Side-chain substitutions in a minibinder for a bacterial phosphoesterase

The starting design is a 66-residue, three-helix minibinder that lays its first two helices across a loop-rich surface of a bacterial phosphoesterase. All structures and binding outcomes here are computed predictions, and none comes from an assay.

Target sequence: MMRVGVISDTHLRSYDRDLAKKLAEHFKDVQMILHAGDITELSVLDMLEAPQVIAVLGNMDGFAAAQSLPAKRELKLEGFQIGLIHGYGPPNGLEERVRREFDDVDAIVFGHSHKPTNYLLNGLLYFNPGSAAGGRGHPKTVGMLTLGDSISGEIIEI

Starting binder sequence: QRSFTRSEARAYARRLRSDLRQFARNGLSDEDKEFYRDEVEEALEYVDDEEDRRRLAEALARVLRQ

The binder's opening loop lies along target R13. Helix 1 runs past target F63 and M60 to the loop around P90, and helix 2 returns from there toward target R136. Each mutant is compared with the reference, the best design so far, which is initially the starting design.

Could R15I, F23E and E42Q together strengthen binding? Binder R15 hydrogen-bonds to the backbone of target N59, F23 rests on target Y88, G89, P90 and R97, and E42 meets target H11, M60 and R136. No, predicted binding falls sharply, and no reliable pose emerges. Losing an aromatic contact, a hydrogen bond and the salt bridge to R136 could each contribute.

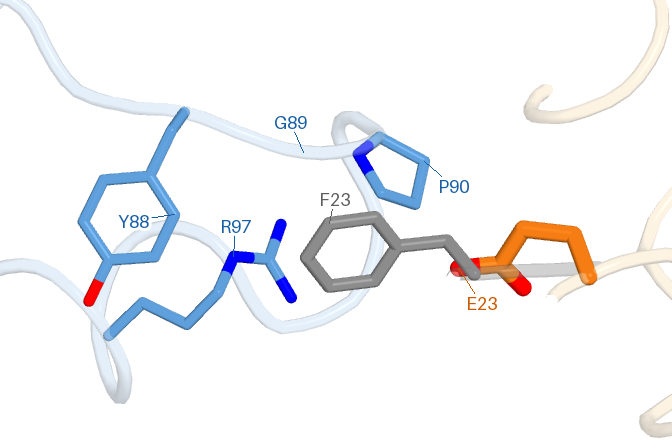
F23E with target Y88, G89, P90 and R97, with the old side chain gray, the new one orange and target residues blue. Only one of the repeated predictions is pictured each time, with dashes for its possible hydrogen bonds; a bond that most other predictions lack is treated as absent in the text.

Say we make E39D, in a helix 2 residue that forms a salt bridge with target R136. Gain, loss or no real change? A predicted loss. The bridge survives, so charge alone seems insufficient; the shorter aspartate may reach the arginine at a poorer angle.

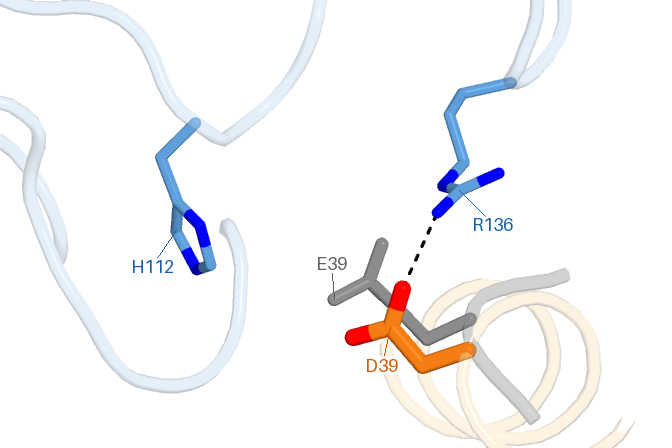
E39D with target H112 and R136.

Binder L28, in the loop between helices 1 and 2, grazes target P90. After L28I, is binding tighter or weaker? Much weaker, the prediction says. I28 makes no lasting contact, and binder A11, R15 and F23 lose contacts with target F63, N59 and Y88, respectively, despite new ones elsewhere. Branching next to the backbone may reshape the loop and shift helix 1.

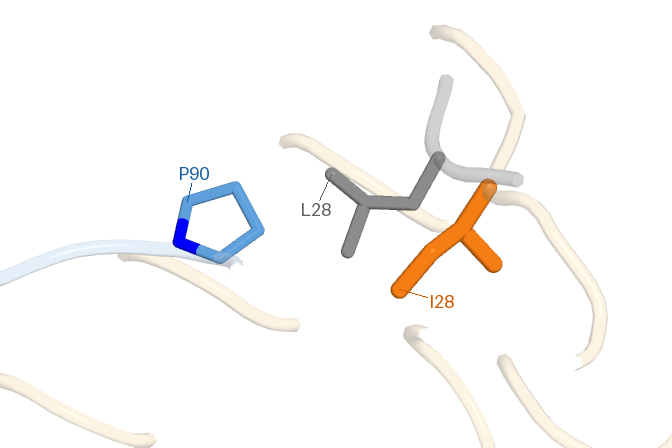
L28I with target P90.

How do F4P, E8L and F35D affect affinity? Binder F4 lies on target R13 and M60, E8 meets target G62 and hydrogen-bonds to the F63 backbone, and F35 nestles among target P91, H112, S113 and R136. Predicted affinity drops steeply, with no trustworthy pose. Removing both rings and a hydrogen-bonding group probably costs too much, though their shares cannot be separated.

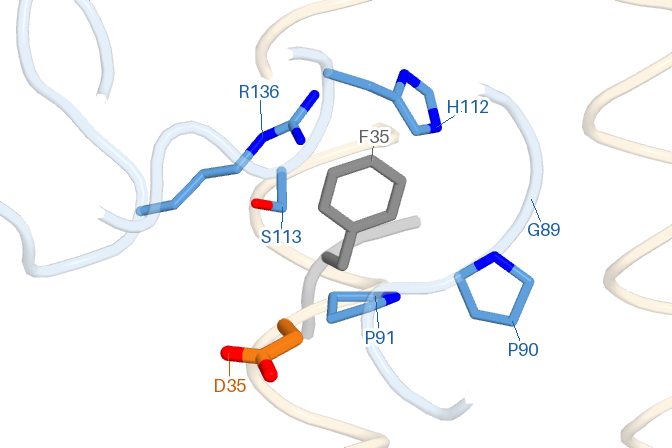
F35D with target G89, P90, P91, H112, S113 and R136.

Could S7N, E8D and D32N boost binding? Binder S7 and E8 lean on target F63, while D32 sits against target P90 and hydrogen-bonds to the N92 backbone. No, binding likely stays level. N7 loses contact, D8 keeps the backbone hydrogen bond, and N32 stays in place without its own. New contacts from binder R2 and S3 to target E41 may compensate.

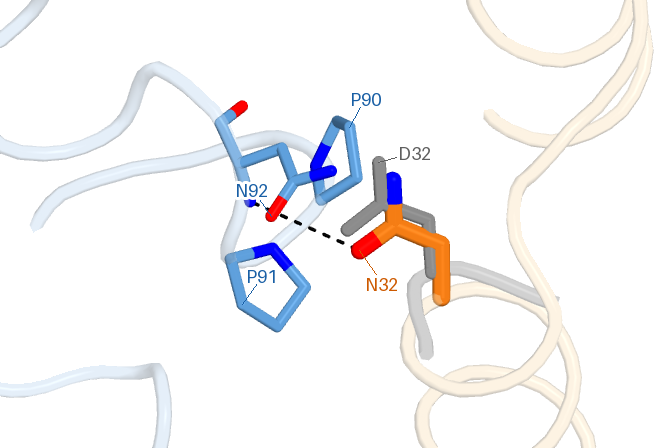
D32N with target P90, P91 and N92.

Suppose we introduce Y12I, where helix 1 presses on target M60. Gain, loss or neither? A predicted gain, and this mutant becomes the reference. I12 still touches M60, and binder F4 now reaches target G62, although F35 slips off target R136. A compact aliphatic side chain may fit the methionine better than a bulky phenol.

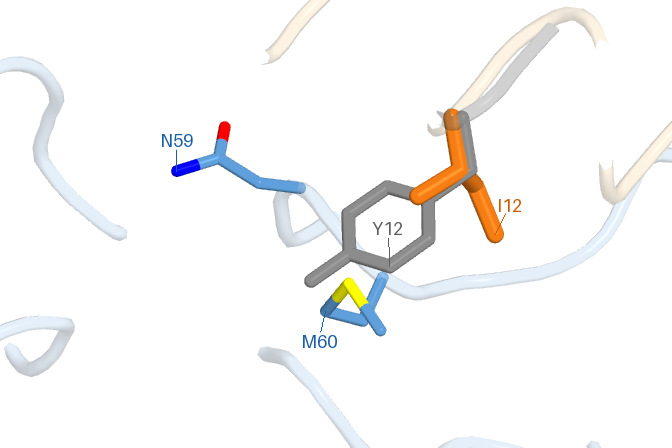
Y12I with target N59 and M60.

Binder L28 brushes target P90, while E31 and E39 form salt bridges with target K115 and R136. Do L28E, E31R and E39P tighten or weaken binding? They appear to weaken it greatly, leaving no dependable pose. Arginine would face a like charge, and proline both removes an acid and tends to break a helix, so several causes are plausible.

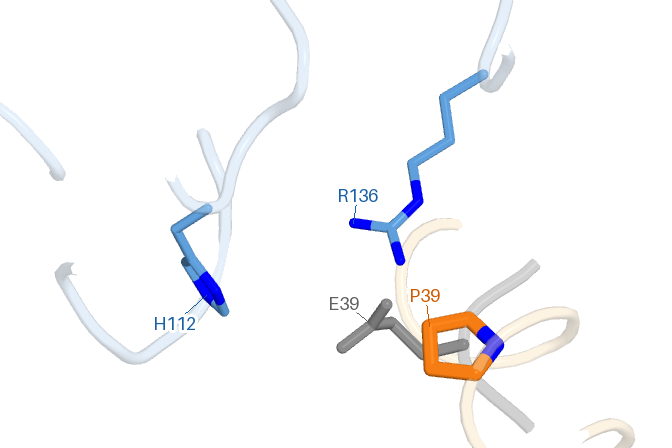
E39P with target H112 and R136.

What do E8R, L28D and D32S do to affinity? Binder E8 holds the backbone of target F63, L28 skims target P90, and D32 holds the backbone of target N92. Computed affinity decreases greatly. R8 turns to target D61 and A66, D28 loses contact, and S32 only grazes its neighbors. Binder E39 also ends up near target D38, a like charge. Both ends of the interface seem disturbed.

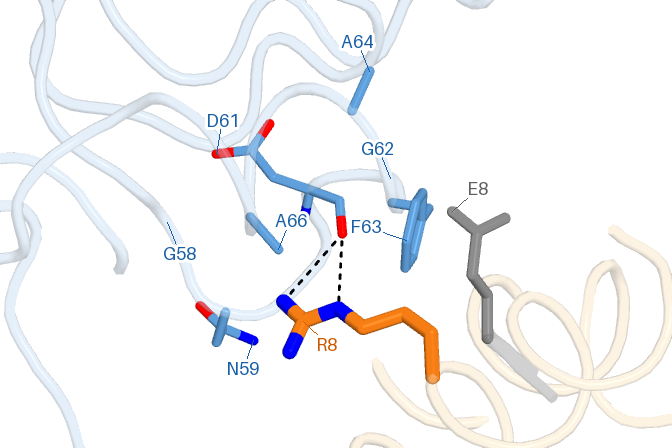
E8R with target G58, N59, D61, G62, F63, A64 and A66.

Could S3R, F4Y and S7A improve binding? The backbone of binder S3 hydrogen-bonds to target R13, F4 covers target R13, M60 and G62, and S7 touches target F63. No, predicted binding holds steady. Y4 hydrogen-bonds to the M60 backbone and A7 still touches F63. R3 bonds to target T40 but sits near the positive R13, so gains and costs may cancel.

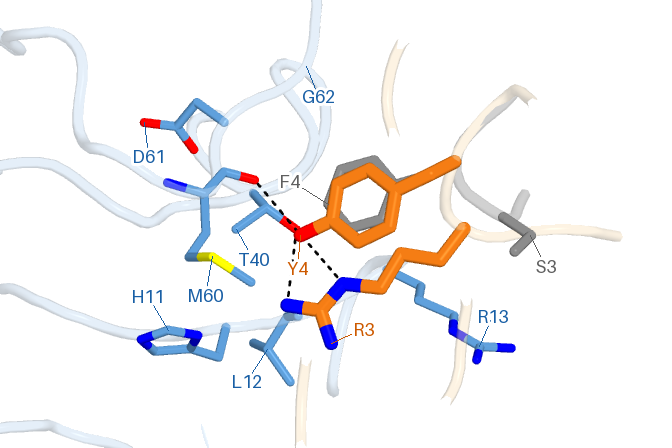
F4Y and S3R with target H11, L12, R13, T40, M60, D61 and G62.

Say we combine N26Q, A43V and V47A. Binder A43, in helix 2, only just reaches target M60, and N26 and V47 make no lasting contact. Gain, loss or no real change? A predicted gain, and all three substitutions join Y12I in the reference. V43 settles against M60, Q26 brushes target P90, N92 and R97, and A47 stays clear. Binder L28 also closes on P90, and E39 hydrogen-bonds to target N59. Fuller packing around the methionine is a plausible reason, but no substitution is tested alone.

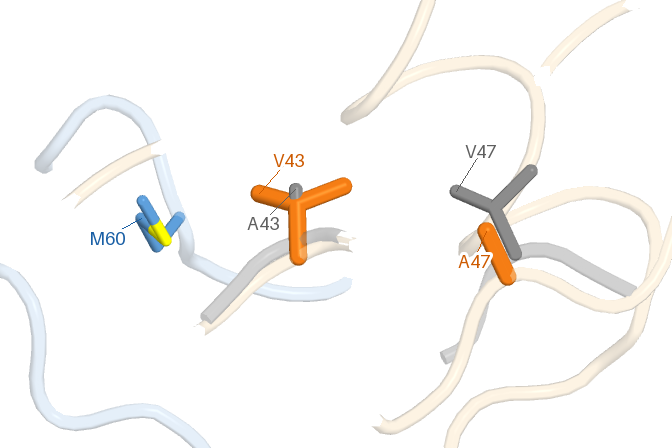
A43V and V47A with target M60.

After D19E, at a helix 1 position that grazes target G89, is binding tighter or weaker? Apparently neither. The longer E19 hydrogen-bonds to the G89 backbone, but binder E39 loses its bond to target N59, perhaps an even trade.

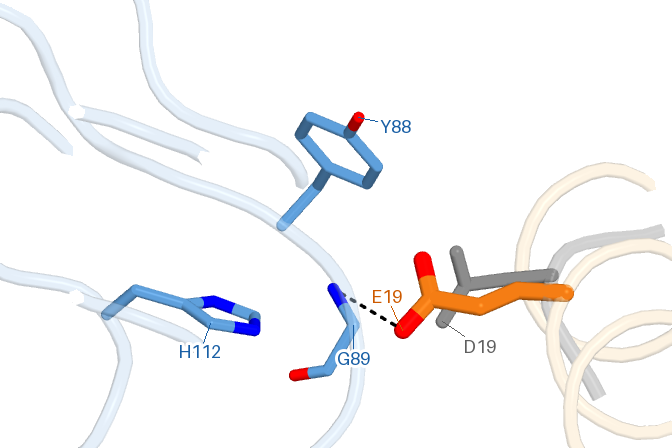
D19E with target Y88, G89 and H112.

What is the effect of F4Y alone, now that binder F4 lies against target R13, T40 and G62? There is no discernible effect on predicted affinity. Y4 stays on R13 and hydrogen-bonds to T40 and the target M60 backbone. Such bonds may merely replace those the hydroxyl would make with water.

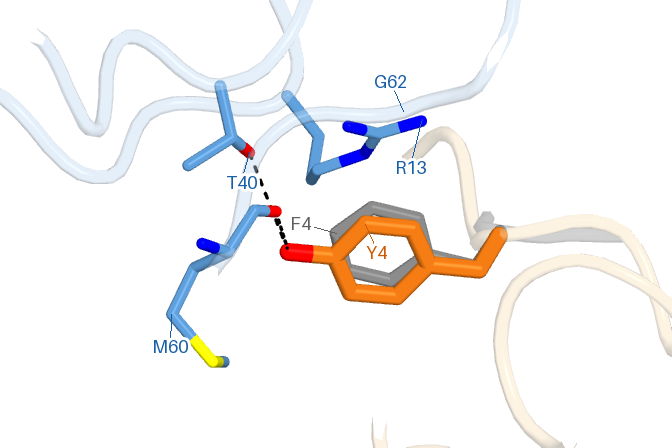
F4Y with target R13, T40, M60 and G62.

Could R15W, Q26F and D32I strengthen binding? Binder R15 and D32 hydrogen-bond to the backbones of target N59 and N92, and Q26 lightly touches target P90, N92 and R97. No, predicted binding is far weaker, and the binder docks differently. W15 lands by target P90 and H112, F26 by target F63, and I32 by target L57, P70 and A71. Trading polar groups for hydrophobic ones may remove what specifies the original orientation.

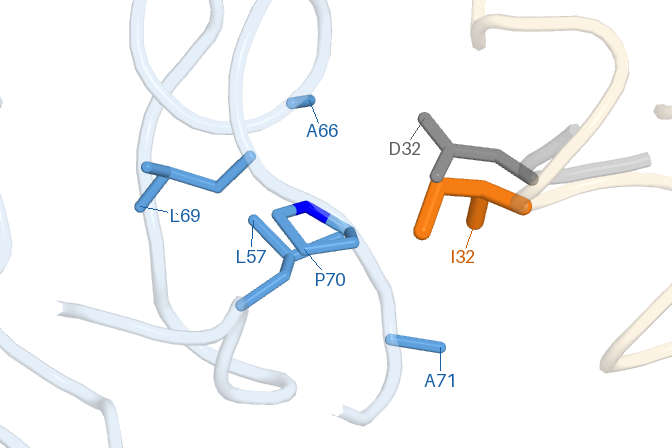
D32I with target L57, A66, L69, P70 and A71, the two designs superimposed.

Suppose we make just D32W, where helix 2 meets target P90 and N92. Gain, loss or neither? A large predicted loss, with no credible pose. Asparagine is tolerated here in an earlier mutant, so the bulk of tryptophan is a likelier problem than the missing charge.

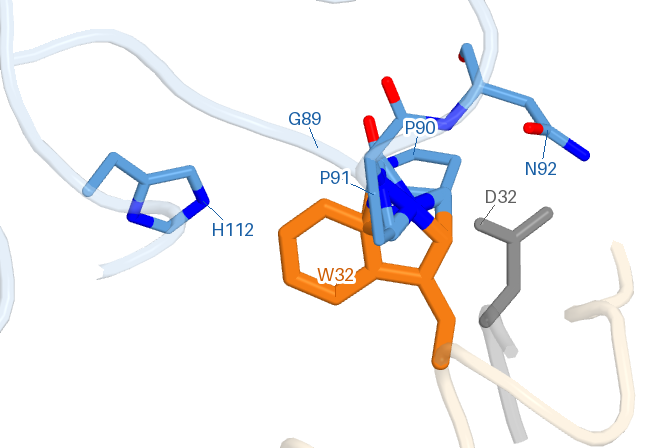
D32W with target G89, P90, P91, N92 and H112.

Binder D19 skims target G89, while S18 and A57, the latter in helix 3, have no stable contact. After S18A, D19E and A57Q, is binding tighter or weaker? It looks unchanged in the prediction. E19 again bonds to the G89 backbone while binder E39 lets go of target N59, and here of M60 too. A18 and Q57 stay off the target, which probably explains their lack of effect.

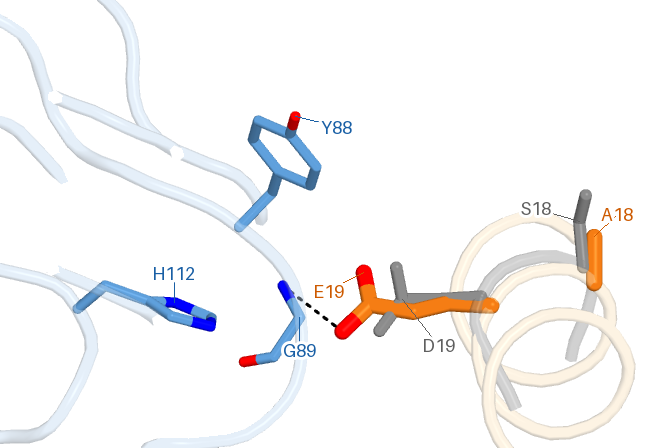
D19E and S18A with target Y88, G89 and H112.

How does E8R alone affect affinity, given that binder E8 touches target G62 and hydrogen-bonds to the F63 backbone? Predicted affinity decreases. R8 bonds to target T40 and the M60 backbone instead, while binder F4 leaves target R13 and S7 leaves F63. Target F63 begins a helix, where exposed backbone amides welcome an acid, which would explain why aspartate keeps the bond and arginine does not.

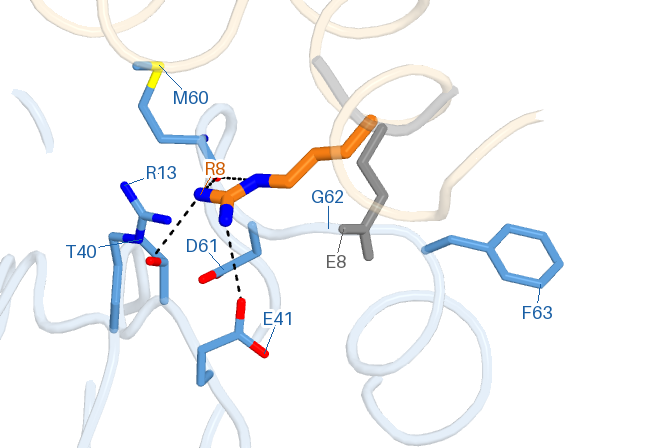
E8R with target R13, T40, E41, M60, D61, G62 and F63.

Could E31L, replacing the binder's salt-bridge partner for target K115, boost binding? No, binding likely stays level. L31 makes no lasting contact, and binder E8 picks up a salt bridge with target R13. The bridge to K115 may be too exposed to water to contribute much.

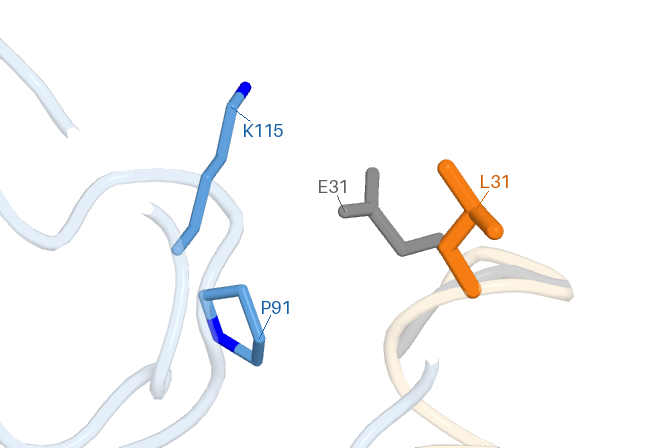
E31L with target P91 and K115.

Say we introduce F4Y, D38A and R55L. Binder F4 meets target R13, T40 and G62, D38 rests against target R136, and R55 in helix 3 has no steady partner. Gain, loss or no real change? No real change is predicted. Y4 again bonds to the target M60 backbone, L55 stays clear, and A38 still touches R136, suggesting that this position needs no charge.

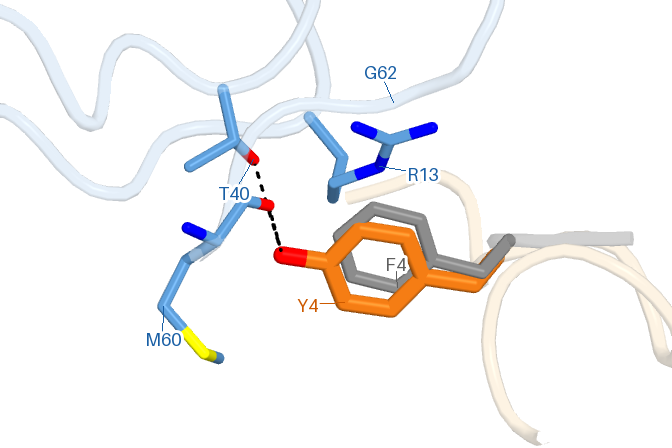
F4Y with target R13, T40, M60 and G62.

Binder D32 sits on target P90 and N92, F35 among target P91, H112, S113 and R136, and D38 against R136. Do D32S, F35N and D38V tighten or weaken binding? They seem to weaken it severely, and no reliable pose is found. Losing the phenyl ring is a reasonable suspect, but the other substitutions may share the blame.

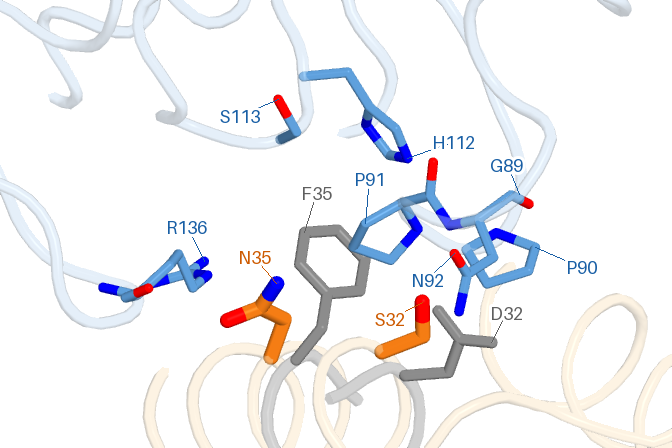
F35N and D32S with target G89, P90, P91, N92, H112, S113 and R136, the two designs superimposed.

The best design overall carries Y12I, N26Q, A43V and V47A. It is predicted to bind far better than the starting design, with a confidently modelled interface.

Final binder sequence: QRSFTRSEARAIARRLRSDLRQFARQGLSDEDKEFYRDEVEEVLEYADDEEDRRRLAEALARVLRQ

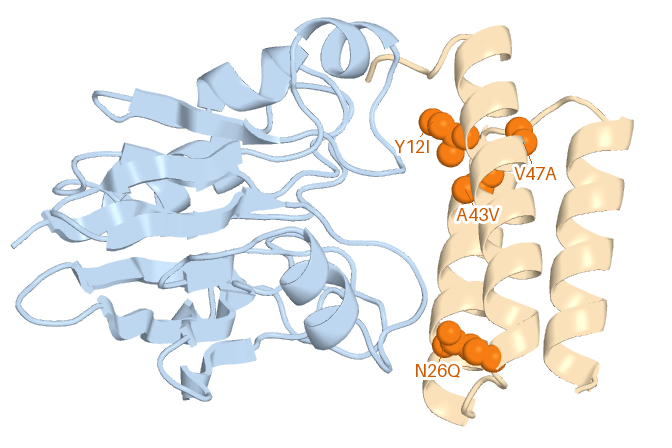
The final complex, with the target pale blue, the binder pale orange and side chains that differ from the start as orange spheres.

The predictions favor compact hydrophobic side chains around target M60: isoleucine at binder position 12 and, less certainly, valine at 43. They favor an acid at binder position 8 for the backbone of target F63, and glutamate over aspartate at 39, which joins binder E42 in pairing with target R136. Around target P90, they favor leucine at binder position 28 and aspartate or asparagine at 32. Binder F23 and F35 flank that loop and look worth keeping, as do R15 and E42, although each is only replaced alongside other residues.

Binder position 4 accepts phenylalanine or tyrosine, and positions 7, 19, 31 and 38 tolerate some change, but an added hydrogen bond does not by itself improve predicted binding. The predictions disfavor arginine at binder position 8, isoleucine at 28, tryptophan at 32, and combinations that strip away the aromatic rings or the polar groups gripping the target's backbone.